Client: An arginine sits on one of the target's helices, within reach of the strands of a 66-residue minibinder. The target is an S-layer homology domain-containing protein from Brevibacillus, possibly just one domain of it.

Target sequence: MKSRFLMALPIAAVLTLSIGQQSFAATPFADINQVAEKNIIIDLQEKGYVHGVDEQRYMPEALMTAAQGFQLIVNALKLEADPVKSEQPIQNVDPDEWYADVLQIAAQNGIEMPADFDPNRSWTREDFIYHLMLSMEHKYPFPMIKIAPVEFADSDELTLQYQGAVQRAIVRGIVKLDEDRMLHPKDELSRADAAELIYQAIAYLDAHPGPAVEPTQP

Starting binder: MSKTSRRYLEYIESLAEREDVKVEEYEDSIEKIYKITMGGRNYYVIFDKDGELYIISNISPPEEEE

Folding the sequences together gives this model.
């Protein structure tokens, strides 16, 4: 099935949830009853880590652009602008677009945007894992330890740049291989798949309170 | 750079000279990644931003020499 729903209005979804946040029993999304990640999405919503596209829909099967993926990461990790760092122009990013502030926050929190960055490109599974891990490790730097890499059947498909982050995600239990020991790094990632990765990253942080890096204050 | 990290780097450089081995590398401000294709298999060795080894595939230098 190649239903591609570009979530061109993620700002609207975020604003809608901000306006409506008044319930410890958040209104259940009407469109998640058939997804395996239903309980994960509910838990993340109740804790404020994820938002729907509006009050009734999560759109679990929707694919995400790079900008939308960064919005999810920034929200889930509670990333903030760093007042010590100046904003830098980001290639191919119009500063008047809805995602401009989100991308500045990401860049200030451990993400290096490539010269050919395209905020509207669909993100794959490896794209999301890489950026989630870099953002998490920037905010919560753990001591570096040697990792025995996990072998998986489709490791040759993984982009070379992403190898380190993906291995760290697997070792930390944030990413699971499927029944055939495959990662599927080139698959386009759905919002439900992203929610599972976010859930596991937060669970890891809750179980491993590493030394938080205090931001430099003026 | 630690003695172990230097040994692995020197081993990778020696492997890169072999015609039956392909070595690809990627580097940014976070890490340096080597992909070594040898005997139909891929191996990964990754160094952090300080040049210290932290991810090692099932590949290692032959016996340590003193």
């Amino acid at each position: 099935m190649k239903s591609r729903f570009l979530m061109a209005l993620p700002i609207a979804a975020v604003l809608t949830l901000s306006i409506g946040q008044q319930s410890f029993a958040a209104t259940p999304f009407a469109d998640i009853n058939q997804v395996a990640e239903k309980n994960i999405i509910i838990d993340l919503q109740e804790k404020g880590y994820v938002h729907g596209v509006d009050e009734q829909r999560y759109m679990p099967e929707a694919l995400m652009t790079a900008a939308q993926g960064f919005q999810l990461i920034v929200n889930a990790l509670k990333l903030e602008a760093d007042p010590v760092k100046s904003e830098q122009p980001i290639q191919n990013v119009d500063p008047d677009e809805w995602y401009a502030d989100v991308l500045q926050i990401a860049a200030q929190n451990g993400i290096e945007m490539p010269a050919d960055f395209d905020p509207n490109r669909s993100w794959t599974r490896e794209d999301f894992i890489y950026h989630l891990m870099l953002s998490m490790e920037h905010k919560y730097p753990f001591p570096m330890i040697k990792i025995a890499p996990v072998e998986f059947a489709d490791s040759d498909e993984l982009t070379l740049q992403y190898q380190g982050a993906v291995q760290r995600a697997i070792v930390r239990g944030i990413v699971k291989l499927d029944e055939d020991r495959m990662l599927h790094p080139k698959d386009e990632l759905s919002r439900a798949d992203a929610a599972e990765l976010i859930y596991q990253a937060i669970a890891y942080l809750d179980a491993h309170p590493g030394p938080a890096v205090e931001p430099t204050q003026p | 750079m630690s003695k172990t990290s230097r040994r692995y780097l020197e081993y990778i450089e020696s492997l890169a000279e072999r015609e039956d081995v392909k070595v690809e590398e990627y580097e940014d401000s976070i890490e340096k990644i080597y992909k070594i294709t040898m005997g139909g298999r891929n191996y990964y060795v990754i160094f952090d931003k300080d040049g210290e080894l932290y991810i090692i595939s099932n590949i290692s230098p032959p016996e340590e020499e003193e």

How do they meet?

Consultant: That arginine, Arg168, pairs with binder Glu31 and Tyr54. Binder strands also cover target Leu160, Gln161 and Gln163, and strand 4 lies along the target loop carrying Ile147 and Pro149. These structures, and every gain or loss in binding, are computed predictions with no confirming measurement.

Client: With the starting binder as the template, what does E24R/Y26E do?

Consultant: The mutant underperforms in silico. Binder Tyr26, on strand 1, rests against target Leu160 and Gln161 and hydrogen-bonds to the latter, while binder Glu24 only grazes Leu160. The mutant cannot be placed reliably. Losing the aromatic ring is a plausible cause, though the substitutions are not separated.

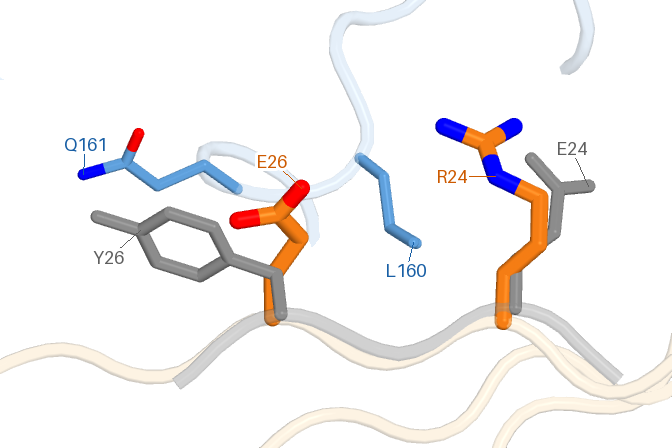
Y26E and E24R near target Leu160 and Gln161, with old side chains gray, new ones orange and target residues blue. The close-ups each come from a single predicted structure, whose polar contacts are dashed; the text follows the consensus of the predictions, so the two can differ.

Client: What about S29P?

Consultant: Predicted binding is greatly reduced. Ser29, in a binder loop, hydrogen-bonds to target Glu112, and with proline no dependable complex emerges. Proline has neither a hydroxyl nor a backbone NH to donate, and it may also distort the loop.

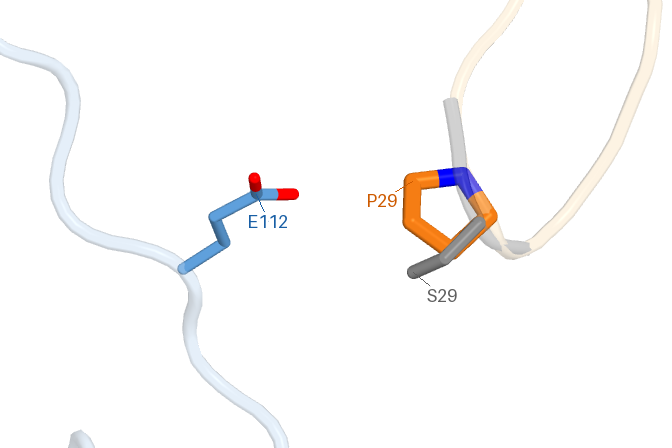
S29P beside target Glu112.

Client: And D28H, next door?

Consultant: It comes out behind in the prediction. Binder Asp28, on strand 1, only brushes target Glu112 and Tyr130, and the histidine mutant has no trustworthy placement. Such faint contacts do not explain the loss.

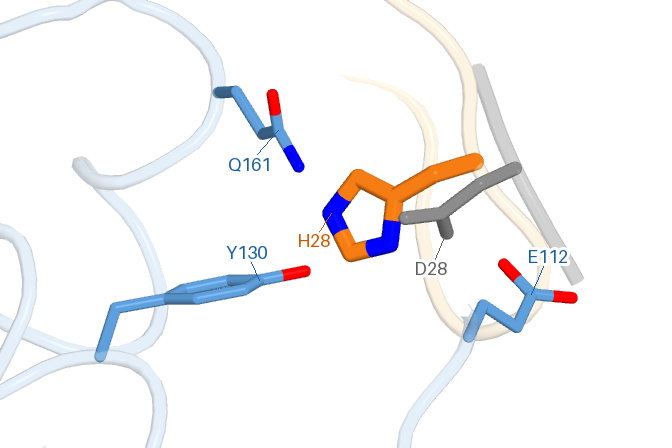
D28H with target Glu112, Tyr130 and Gln161.

Client: How does Y44F fare?

Consultant: Predicted binding is reduced. Binder Tyr44, on strand 3, lies against target Leu160 and Gln163 and hydrogen-bonds to Gln163. Phenylalanine keeps only the Gln163 packing, and binder Ile46 loses its contact with that glutamine. The hydroxyl probably helps hold the ring in position.

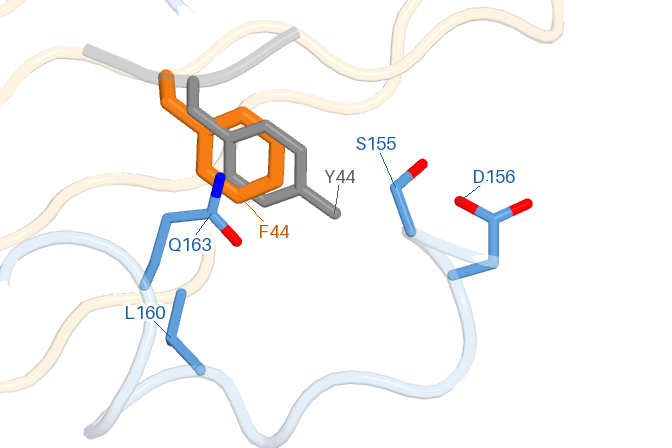
Y44F with target Ser155, Asp156, Leu160 and Gln163.

Client: What happens with E25Q/D28E?

Consultant: This mutant falls far behind in the prediction. On strand 1, binder Glu25 scarcely reaches target Leu160, and Asp28 is similarly peripheral, yet the mutant's position becomes uncertain. A longer acid at 28 might approach target Glu112 and be repelled, but that is conjecture.

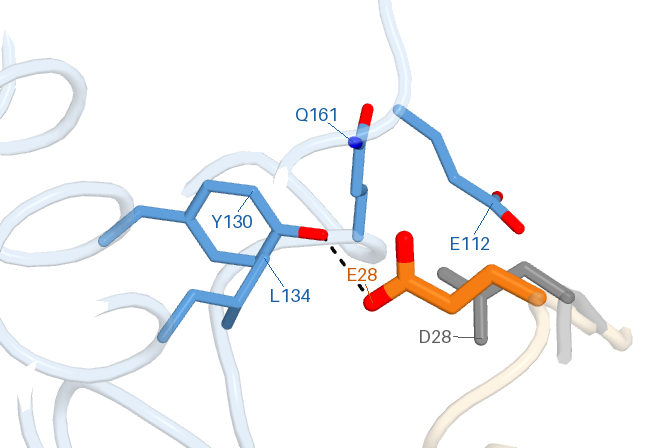
D28E with target Glu112, Tyr130, Leu134 and Gln161.

Client: And S29T/R41H?

Consultant: It underperforms the template in silico. Binder Arg41, on strand 3, has no steady partner in the template, whereas Ser29 bonds to target Glu112. Threonine keeps a hydroxyl, but its branch may fit the loop poorly. No reliable complex is available, and either substitution could be responsible.

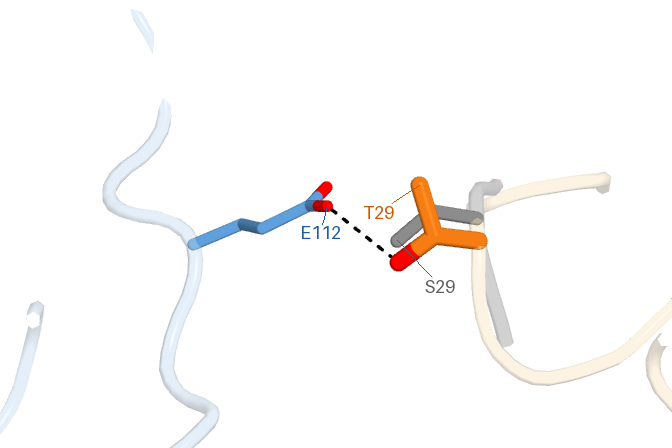
S29T beside target Glu112.

Client: What does S29G/I30Y do in that loop?

Consultant: Predicted binding is reduced. Glycine removes the serine side chain facing target Glu112 and adds flexibility, while tyrosine puts a larger ring where binder Ile30 meets target Leu134. Either could unsettle the loop, but the mutant's arrangement is too uncertain to tell.

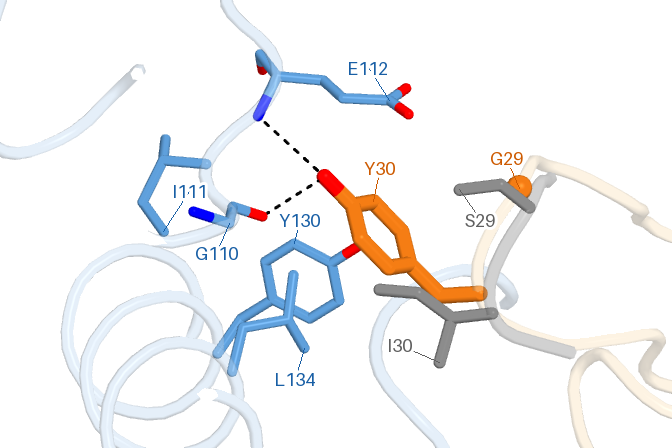
S29G and I30Y near target Glu112, Tyr130 and Leu134.

Client: How about E31L/Y44N?

Consultant: It underperforms by a wide margin in silico. Leucine cannot make the salt bridge from binder Glu31, on strand 2, to target Arg168, and asparagine lacks the ring that covers target Leu160 and Gln163. No convincing complex forms in the model, and both losses may contribute.

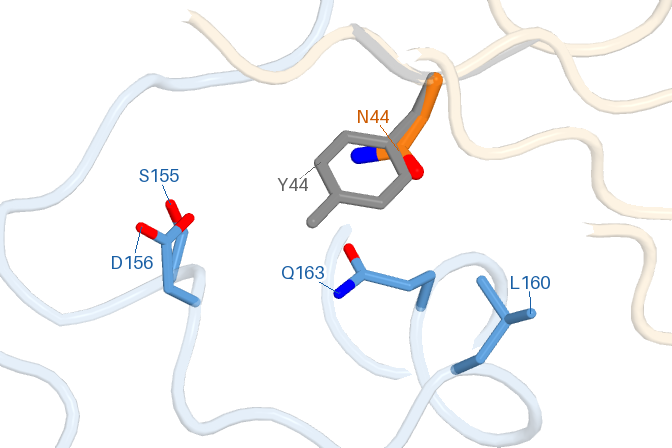
Y44N laid onto the template's pose, with target Ser155, Asp156, Leu160 and Gln163.

Client: What about D28Y?

Consultant: The mutant comes out behind in the prediction. Its placement is unresolved, and the aspartate's light touch on target Glu112 and Tyr130 offers little explanation. Since histidine also does worse, binder Asp28 may help shape the adjoining loop.

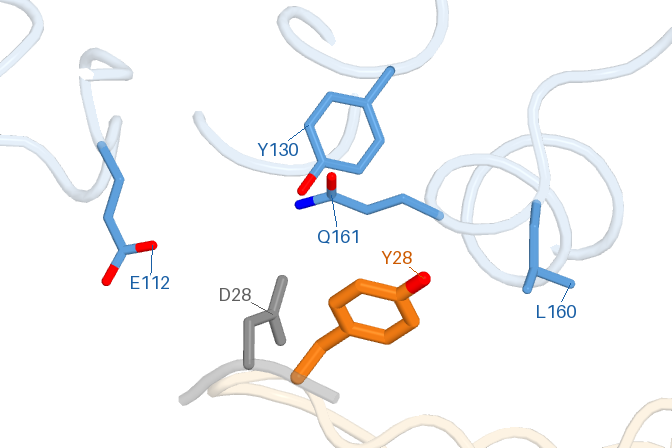
D28Y with target Glu112, Tyr130, Leu160 and Gln161.

Client: And L53I?

Consultant: Predicted binding is improved, and this mutant becomes the template. Binder residue 53, in the loop before strand 4, only skims target Lys146 as either leucine or isoleucine. Its neighbor Tyr54, however, gains packing against target Ile147. The beta-branched side chain may favor an extended backbone that seats the strand better.

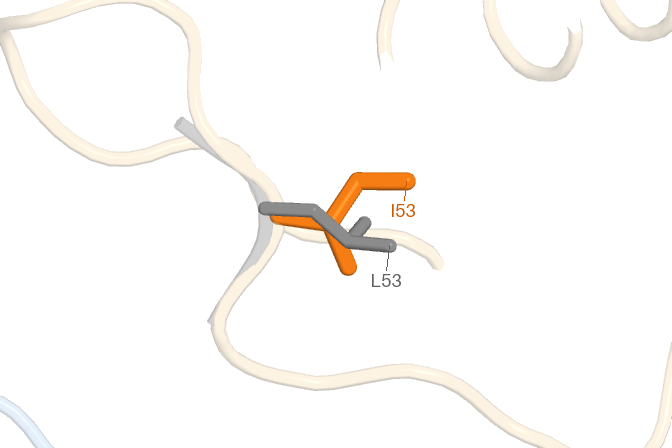
L53I, with no target residue close enough to be drawn.

Client: What does Y44L/I55Y do?

Consultant: It underperforms the new template in silico. Binder residue 44 touches target Gln163 before and after. On strand 4, binder Ile55 nestles against target Ile147, Pro149 and Gln167; tyrosine adds a hydrogen bond to Gln167 but gives up Ile147. Binder Ile56 also loses the backbone hydrogen bond it makes to Ile147 in this template, suggesting that the ring displaces the strand.

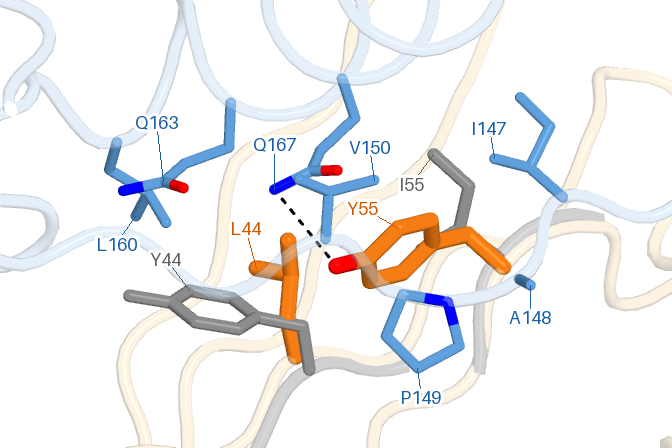
Y44L and I55Y near target Ile147, Pro149, Leu160, Gln163 and Gln167.

Client: How does S29P fare on this template?

Consultant: It again lands far behind in the prediction. Here the complex can be modelled, and binder Pro29 merely grazes target Glu112 where serine makes a hydrogen bond. That supports a role for a donor at this position.

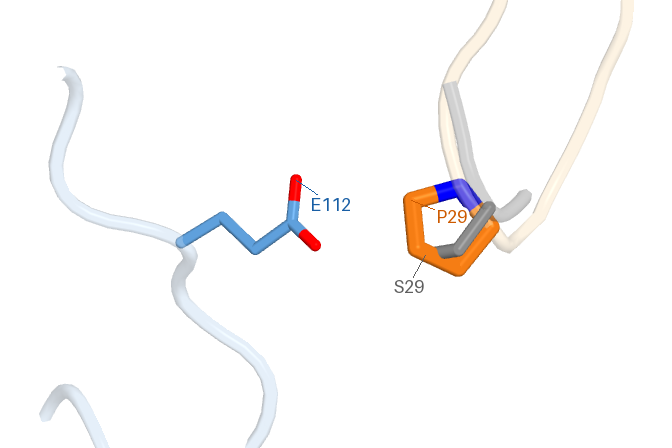
S29P beside target Glu112.

Client: What about I55Y/I56V?

Consultant: Predicted binding is reduced. Binder Tyr55 keeps the packing against target Ile147, Pro149 and Gln167 and hydrogen-bonds to Gln167, while binder Asn42 and Tyr44 gain packing against target Asp156 and Leu160, respectively. But binder Val56 only brushes Pro149, and the backbone bond to Ile147 is gone. That loss seems to outweigh the gains.

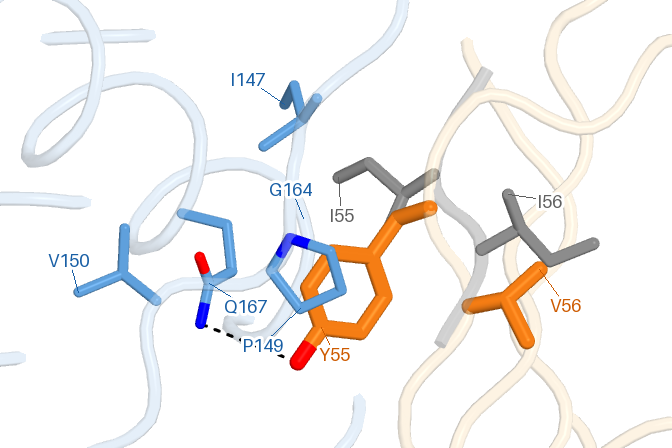
I55Y and I56V near target Ile147, Pro149 and Gln167.

Client: And T4E/Y44L?

Consultant: This mutant outperforms the template in silico and replaces it, keeping L53I. Binder Leu44 retains the contact with target Gln163 and also reaches Pro149, a good nonpolar partner for an aliphatic side chain. Binder residue 4, in helix 1, has no steady target contact as threonine or glutamate. Leucine offers the more visible explanation, but neither substitution is tested alone.

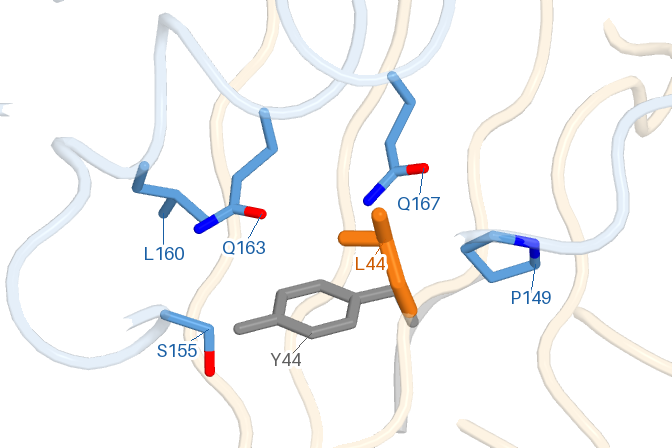
Y44L with target Pro149, Ser155, Leu160, Gln163 and Gln167.

Client: What happens with Y26H/I55Y?

Consultant: Predicted binding is sharply reduced. Binder His26 still covers target Leu160 and Gln161 but lacks tyrosine's hydrogen bond to Gln161. Binder Tyr55 keeps isoleucine's contacts and bonds to target Gln167. Elsewhere, binder Ser29 loses its bond to target Glu112, binder Lys35 its salt bridge to target Asp156, and binder Ile56 its backbone bond to target Ile147. Such scattered losses suggest that the whole binder shifts.

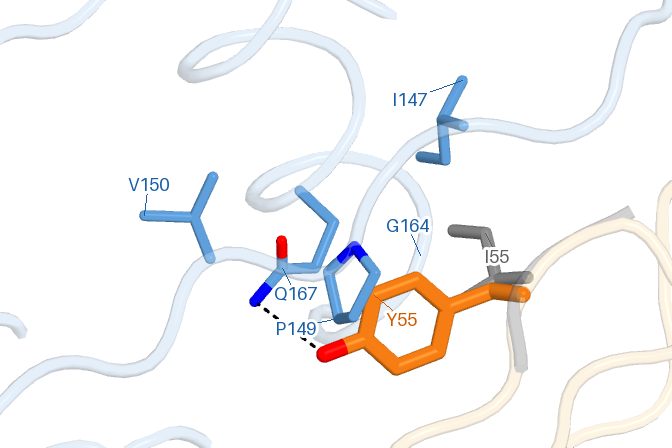
I55Y with target Ile147, Pro149, Val150, Gly164 and Gln167.

Client: And I55Y by itself?

Consultant: It comes out far behind in the prediction. Binder Tyr55 bonds to target Gln167 and stays against it and Pro149, but leaves Ile147. The binder also loses the Lys35 salt bridge, the Ile46 contact with target Gln163 and the Ile56 backbone bond. That backbone bond is absent in every Tyr55 mutant, so the ring is probably too bulky to let the strand pair closely.

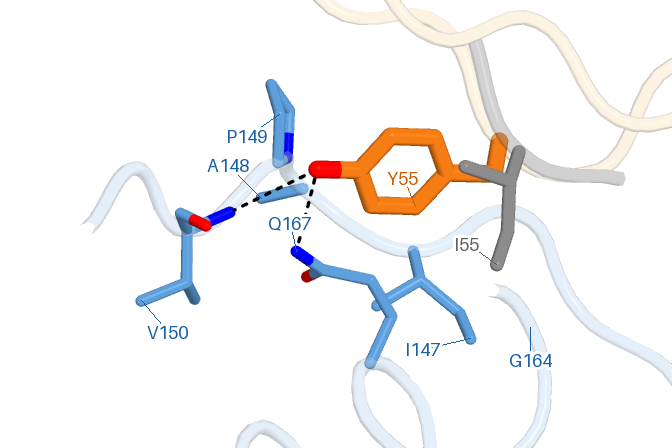
I55Y with target Ile147, Ala148, Pro149 and Gln167.

Client: Which design is best overall?

Consultant: The T4E/Y44L/L53I mutant, which far outperforms the starting binder in silico and has a confidently predicted interface.

Final binder: MSKESRRYLEYIESLAEREDVKVEEYEDSIEKIYKITMGGRNYLVIFDKDGEIYIISNISPPEEEE

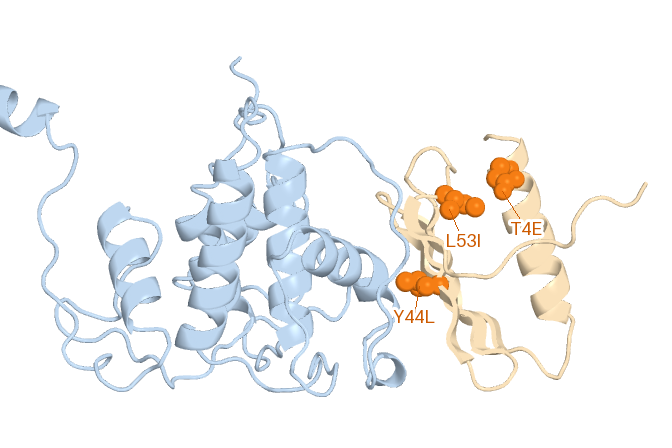
The whole final complex, with the target pale blue, the binder pale orange and the T4E/Y44L/L53I side chains as orange spheres.

Client: What does this target want from a binder?

Consultant: The predictions favor a strand paired with target Ile147 through the backbones of binder Tyr54 and Ile56. Tyr54 also engages target Met144 and Arg168, while a compact, nonpolar Ile55 fits against target Ile147, Pro149 and Gln167. Isoleucine is preferred to leucine at binder position 53.

Over target Leu160, Gln161 and Gln163, they favor nonpolar cover from binder Tyr26, Ile33 and Ile46, with Tyr26 also hydrogen-bonding. Binder position 44 does well as leucine, at least alongside Glu4, and better as tyrosine than phenylalanine. Around the edge, the favored design keeps binder Ser29 bonded to target Glu112, binder Ile30 on target Leu134, and salt bridges from binder Glu31, Lys35 and Arg41 to target Arg168, Asp156 and Glu151, respectively.

In the binder, the predictions disfavor proline at 29, histidine or tyrosine at 28, and tyrosine at 55, where a new side-chain hydrogen bond appears to come at the cost of backbone pairing.